The target is the phage gp6-like head-tail connector protein.

Target sequence: MDEQTLQQLLSDLKDRLRITWNEEDEYLKKLIQRSETYLSELTNASFDFSKEEWPKEILLERCRYVYNNAGDEFERNFQHELSRLILHVAIGKVGVIRGGETVSGDVQ

Starting nanobody: EVQLVESGGGLVQAGESLRLSCAASGSISSIDLMGWYRQPPGKQREGVAAIRRSGRASYAESVKGRFAISKANAKNTVYLQMNSLRPEDTAVYYCKVYEDDDVYWGQGTQVTVSS

Co-folded model of the target and the binder:
């Protein structure tokens, strides 16, 4: 994930968590990167989170769950949505990154 | 593994003060940041104040000038002095500790400010 996208995700996450200070930024960046890895392993794909709103929303919600010490509940609550994401990635309905380029994903 | 225990909450009248404390115990190697967060009734948890290992403190805008965070390093304890309390400060107050890559939360203490 490039630095610009990481900074955008950090800003969005802080708004979601209602945090107005920078003291937690290093932790929040690590949490974002761990949630990226989680989705990559789950879907066997990489996403451009600046363009793909659905993977971005799932990433941010996972961050929120883990931040609030509720990580165990995330998969339980998002089971159906994660299964749909996996399917949509597999059938090319979500844009993914291959070799540094975005491939597939419906024009919607 | 770190355990956190908050204390000092209660019912007070607007304009009064309370002091919260949060003691960290267990297998503690290095605490990078300690902080206070609150969840008002029917609302999402929000940040109140945080203090770094260096002693540098940061505050939410809504509490600046009224609340003061401090710590006692020898006791692994963080305090929140809450002055000039308002009804909108009513919430469950949680303490949080960052140790390396891990985040630990306390169980919360209720603060209720009546007008």

All structures and binding outcomes here are computed predictions, with no affinity measurements behind them.

The first round tried Leu33→Ser in the nanobody's CDR1 and Asp101→Ser in CDR3 (numbering is sequential along each chain). The starting design could not be placed reliably on the target, so neither residue had a known partner. With these mutations, predicted binding came out weaker than for the start. The placement stayed uncertain, leaving no contacts to explain why.

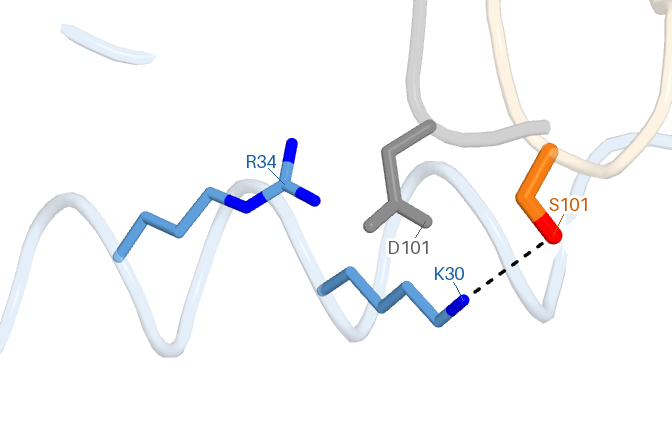
Asp101→Ser with target Lys30 and Arg34, showing the old side chain in gray, the new in orange and target residues in blue. Throughout, dashed lines are the polar contacts of just the one model drawn; the description keeps to bonds found in a majority of the models.

Round two, again from the unplaced start, combined Ser58→Arg in CDR2 with Val103→His in CDR3. The binder's modelled hold tightened greatly, and this became the baseline. A defined pose appeared: Arg58 lay against target Trp21 and formed a salt bridge with Glu23, while His103 nestled against target Tyr27 and Tyr67, hydrogen-bonding to the former. Charge pairing and ring contacts plausibly anchored the complex, though their shares could not be separated.

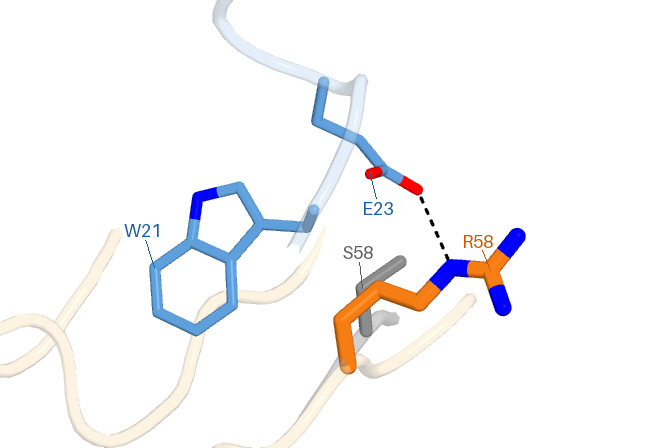
Ser58→Arg with target Trp21 and Glu23.

Next came Asp32→Phe in CDR1 and Arg53→Ser in CDR2, replacing residues with no persistent target contact. The variant's predicted affinity increased, and both mutations were carried forward. Phe32 only grazed target Glu23, and Ser53 had no steady partner. Removing a negative charge near that glutamate may have helped, but the contacts explained little.

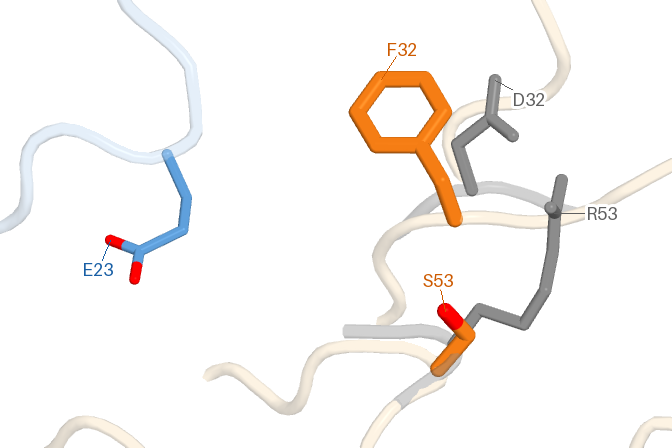
Asp32→Phe and Arg53→Ser with target Glu23.

Round four paired Tyr98→Phe with His103→Val, both in CDR3. Tyr98 had rested on target Glu24 and Tyr27, hydrogen-bonding to Glu24, and His103 had engaged both target tyrosines. The computed call was that binding was sharply down. Phe98 kept the packing without the hydrogen bond, Val103 touched only Tyr27, and binder Lys96 lost its salt bridge to Glu24. Binder Trp105 picked up target Asn69, but the combined loss of polar contacts probably outweighed that.

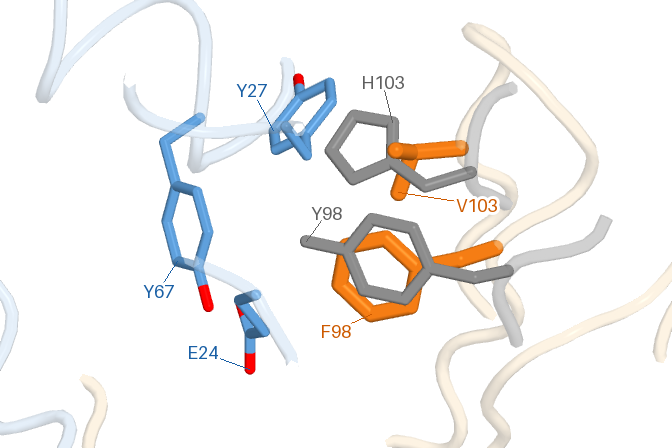
Tyr98→Phe and His103→Val with target Glu24, Tyr27 and Tyr67.

Round five tested Lys96→Asn in CDR3, where the lysine had made that salt bridge and a hydrogen bond to target Tyr67. With asparagine, predicted binding came out far weaker than the baseline's, and no reliable pose remained. Being shorter and uncharged, asparagine presumably could not replace the link to Glu24.

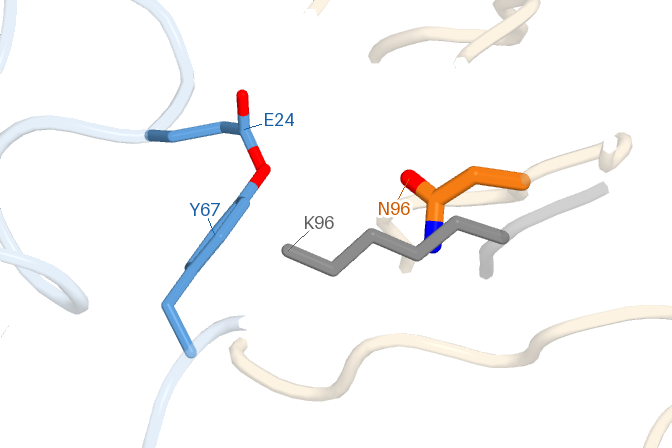
Lys96→Asn with target Glu24 and Tyr67.

Round six made Arg52→Lys and Arg58→Asn in CDR2. Both arginines had leaned on target Glu23, with Arg58 also supplying a salt bridge and contact with Trp21. The modelled hold loosened considerably. Lys52 still met Glu23, Asn58 still met Trp21, and binder Trp105 gained Asn69, but the salt bridge became a neutral hydrogen bond. That seemed the likeliest cost, although Lys52 may have contributed.

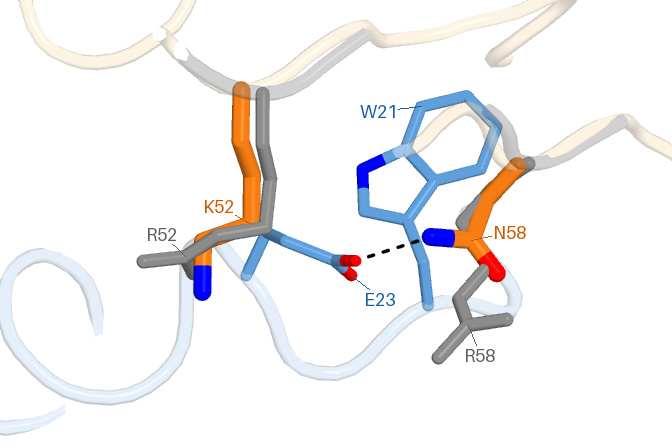
Arg58→Asn and Arg52→Lys with target Trp21 and Glu23.

In round seven, Tyr98→Arg replaced the ring that sat on target Glu24 and Tyr27. This variant's predicted affinity decreased steeply. Arg98 merely brushed Glu23, Glu24 and Tyr27, forming no salt bridge. Nearby acids were evidently not enough, perhaps because the long side chain had no good way to fit.

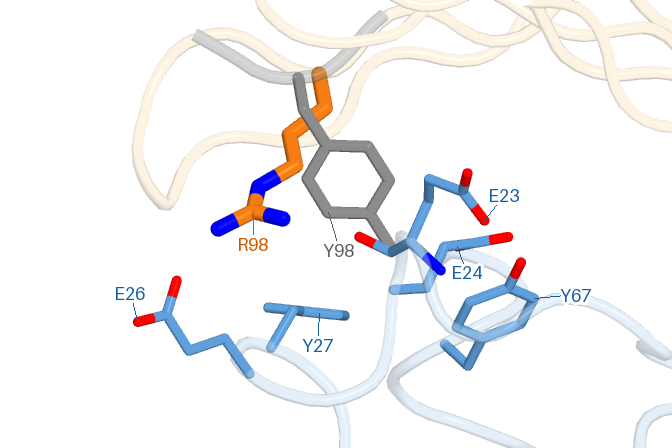
Tyr98→Arg with target Glu23, Glu24, Glu26, Tyr27 and Tyr67.

Round eight tried Leu33→Asn, at a leucine that lay against target Glu23. The prediction was that binding was down by a wide margin, and the model no longer settled on a pose. Leucine may have supplied a snug nonpolar surface for the glutamate's carbon stem, which a polar amide could not match.

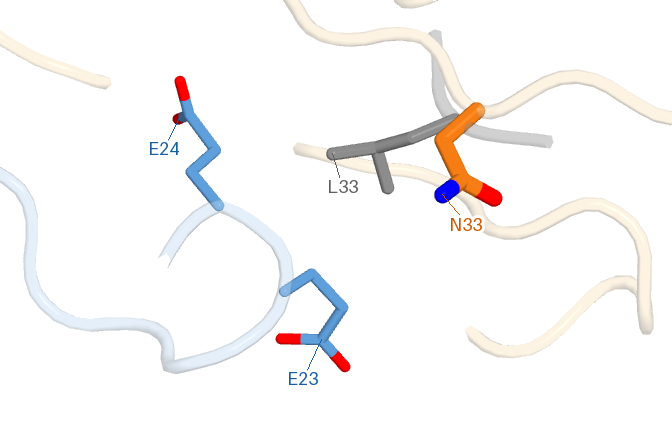
Leu33→Asn, laid onto the earlier design's pose, with target Glu23 and Glu24.

Round nine combined Tyr98→Ile with Asp100→Glu in CDR3. The tyrosine had contacted target Glu24 and Tyr27, while the aspartate had no regular partner. With this pair, computed binding came out weaker than for the baseline. Ile98 touched Glu24 without a hydrogen bond and lost Tyr27, Glu100 found nothing lasting, and binder Trp105 again reached Asn69. A branched, greasy residue may have suited the acidic neighbour poorly, though its effect was not isolated.

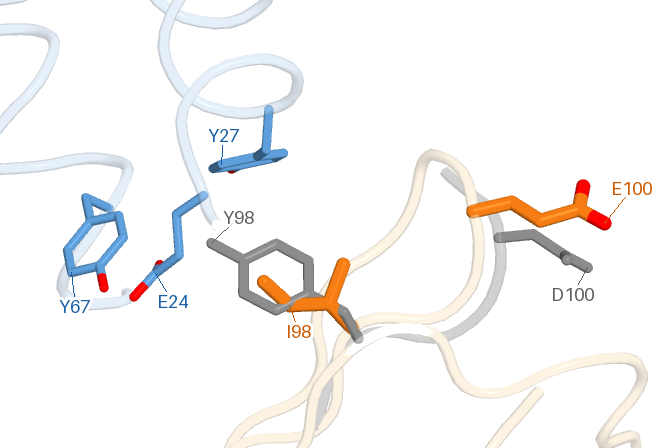
Tyr98→Ile and Asp100→Glu with target Glu24, Tyr27 and Tyr67.

Round ten returned to the leucine beside target Glu23 with Leu33→Tyr. The predicted hold loosened drastically, and the binder could not be placed with confidence. Taken with the asparagine result, this suggested a position that needed leucine's moderate size as well as its nonpolar character.

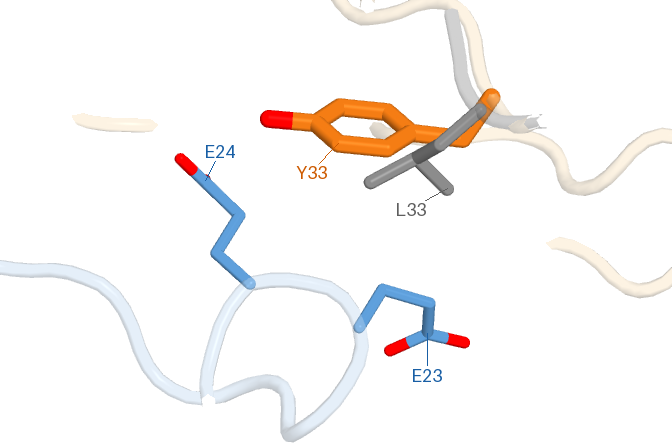
Leu33→Tyr with target Glu23 and Glu24.

Round eleven brought Arg56→Lys in CDR2 together with His103→Trp. Arg56 had made no steady contact, whereas His103 had lain against target Tyr27 and Tyr67. The variant's modelled affinity decreased heavily, and the pose became uncertain. Tryptophan may have been too bulky beside the tyrosines, but the lysine could not be ruled out.

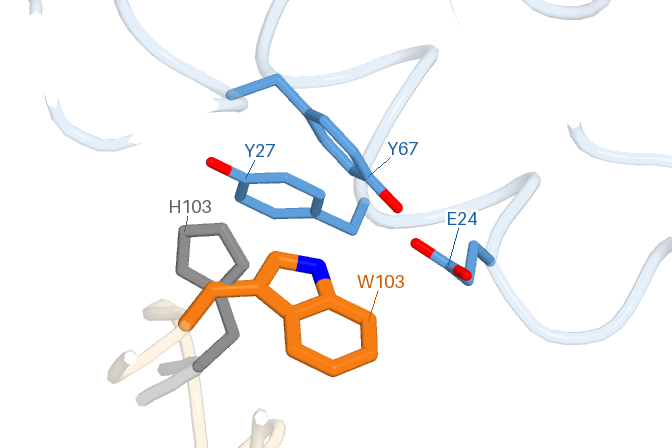
His103→Trp with target Glu24, Tyr27 and Tyr67.

Round twelve tried Tyr98→Asn, again replacing the residue that hydrogen-bonded to target Glu24 and rested on Tyr27. The computed call was that binding was up, making this the new baseline. Asn98 itself hardly touched Glu24. However, binder His103 gained a hydrogen bond to the backbone of target Tyr67 and binder Trp105 reached Asn68, while Lys96 gave up its hydrogen bond to Tyr67. A small, neutral, polar residue may have let its neighbours settle in a way that tyrosine, phenylalanine, isoleucine and arginine had not.

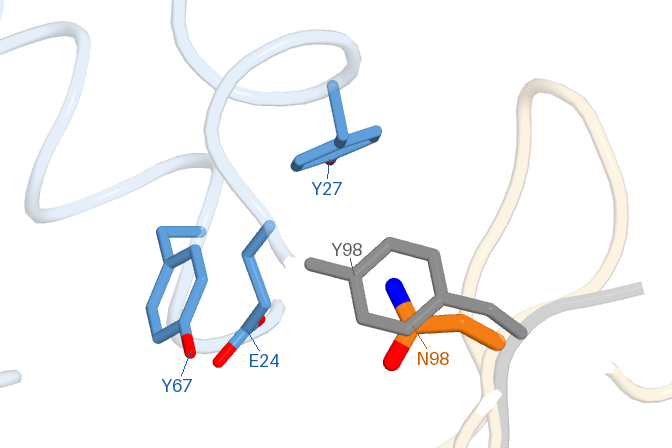
Tyr98→Asn with target Glu24, Tyr27 and Tyr67.

Round thirteen made Asn98→Glu and Asp101→Arg. Asn98 had been skimming target Glu24, and Asp101 had formed a salt bridge with target Lys30. With these mutations, predicted binding came out much weaker than the baseline's, with no dependable pose. Each put a charge near a like charge, Glu98 by Glu24 and Arg101 by Lys30, so repulsion at either site was plausible.

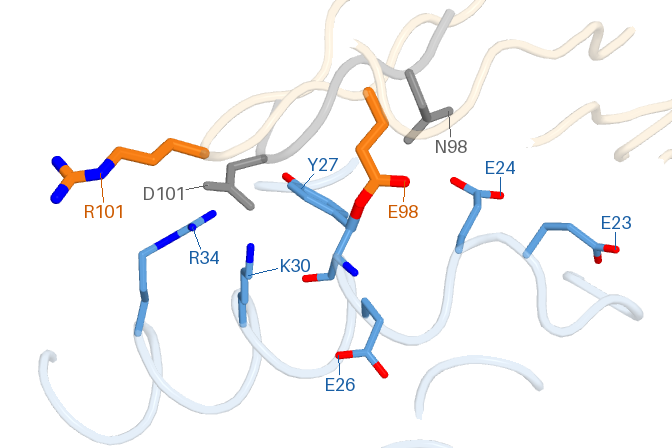
Asp101→Arg and Asn98→Glu with target Glu23, Glu24, Glu26, Tyr27, Lys30 and Arg34.

Round fourteen paired Phe32→Trp with Asp102→Glu in CDR3. Phe32 had only grazed target Glu23, and Asp102 had lacked a stable contact. The modelled hold was essentially unchanged, so the baseline stayed. Trp32 also grazed Glu23, and Glu102 just reached target Tyr27. Both positions probably lay peripheral enough to tolerate conservative swaps.

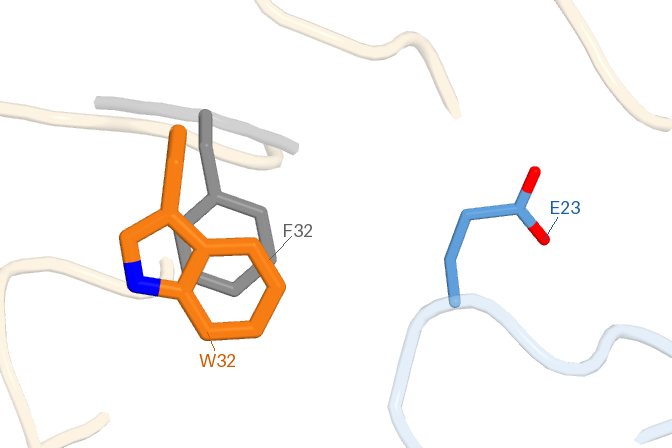
Phe32→Trp with target Glu23.

Round fifteen tested Asp101→Tyr alone, at the aspartate paired with target Lys30. The variant's predicted affinity decreased. Tyr101 still lay against the lysine but could not form a salt bridge. Binder Arg58 regained packing on Glu23 and Lys96 its hydrogen bond to Tyr67, yet these apparently did not make up for the missing charge pair.

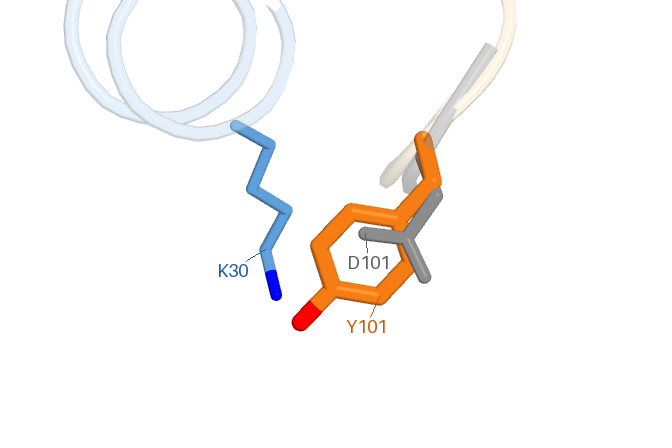
Asp101→Tyr with target Lys30.

Round sixteen combined Phe32→Leu with Arg56→Asn, where both old residues had lightly touched target Glu23. The prediction was that binding was down. Neither replacement kept a steady contact, although binder Arg58 again packed against Glu23. Losing a positive charge near the glutamate, or the ring at position 32, may have mattered, but such faint contacts gave no firm explanation.

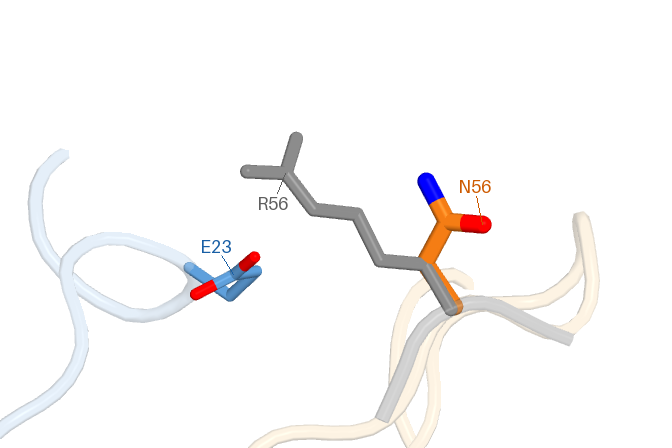
Arg56→Asn with target Glu23.

The best design was therefore the one from round twelve, carrying Asp32→Phe, Arg53→Ser, Ser58→Arg, Tyr98→Asn and Val103→His. It had a confidently modelled interface and was predicted to bind far more strongly than the start.

Final nanobody: EVQLVESGGGLVQAGESLRLSCAASGSISSIFLMGWYRQPPGKQREGVAAIRSSGRARYAESVKGRFAISKANAKNTVYLQMNSLRPEDTAVYYCKVNEDDDHYWGQGTQVTVSS

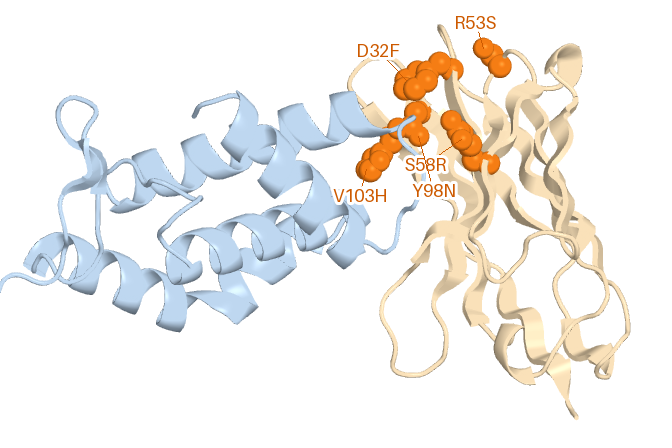
The whole final complex, with the target in pale blue, the binder in pale orange and side chains that differ from the start as orange spheres.

For this target, the predictions favored well-placed opposite charges: binder Arg58 against target Glu23, Lys96 against Glu24, and Asp101 against Lys30. Single mutations supported the last two directly, while Arg58 was only ever changed alongside another residue. They also favored a compact, hydrogen-bonding ring at binder position 103, where histidine met target Tyr27 and Tyr67, a medium-sized nonpolar leucine at 33 against Glu23 and Glu24, and a small neutral asparagine at 98. Position 32 accepted either phenylalanine or tryptophan.

The binder's framework carried part of the modelled interface too, though it was never varied. Tyr37 hydrogen-bonded to target Glu24 and, with CDR2's Ala50, lay against Trp21. Binder Glu46 and the Gly47 backbone held target Arg18, Gln44 touched Arg64, and Trp105 engaged Tyr67 and Asn68.

The predictions argued against neutralizing or reversing the paired charges, making position 33 polar or bulky, and putting a charged or greasy residue at 98. More tentatively, they disfavored valine or tryptophan at 103 and the joint loss of the ring at 32 and the charge at 56.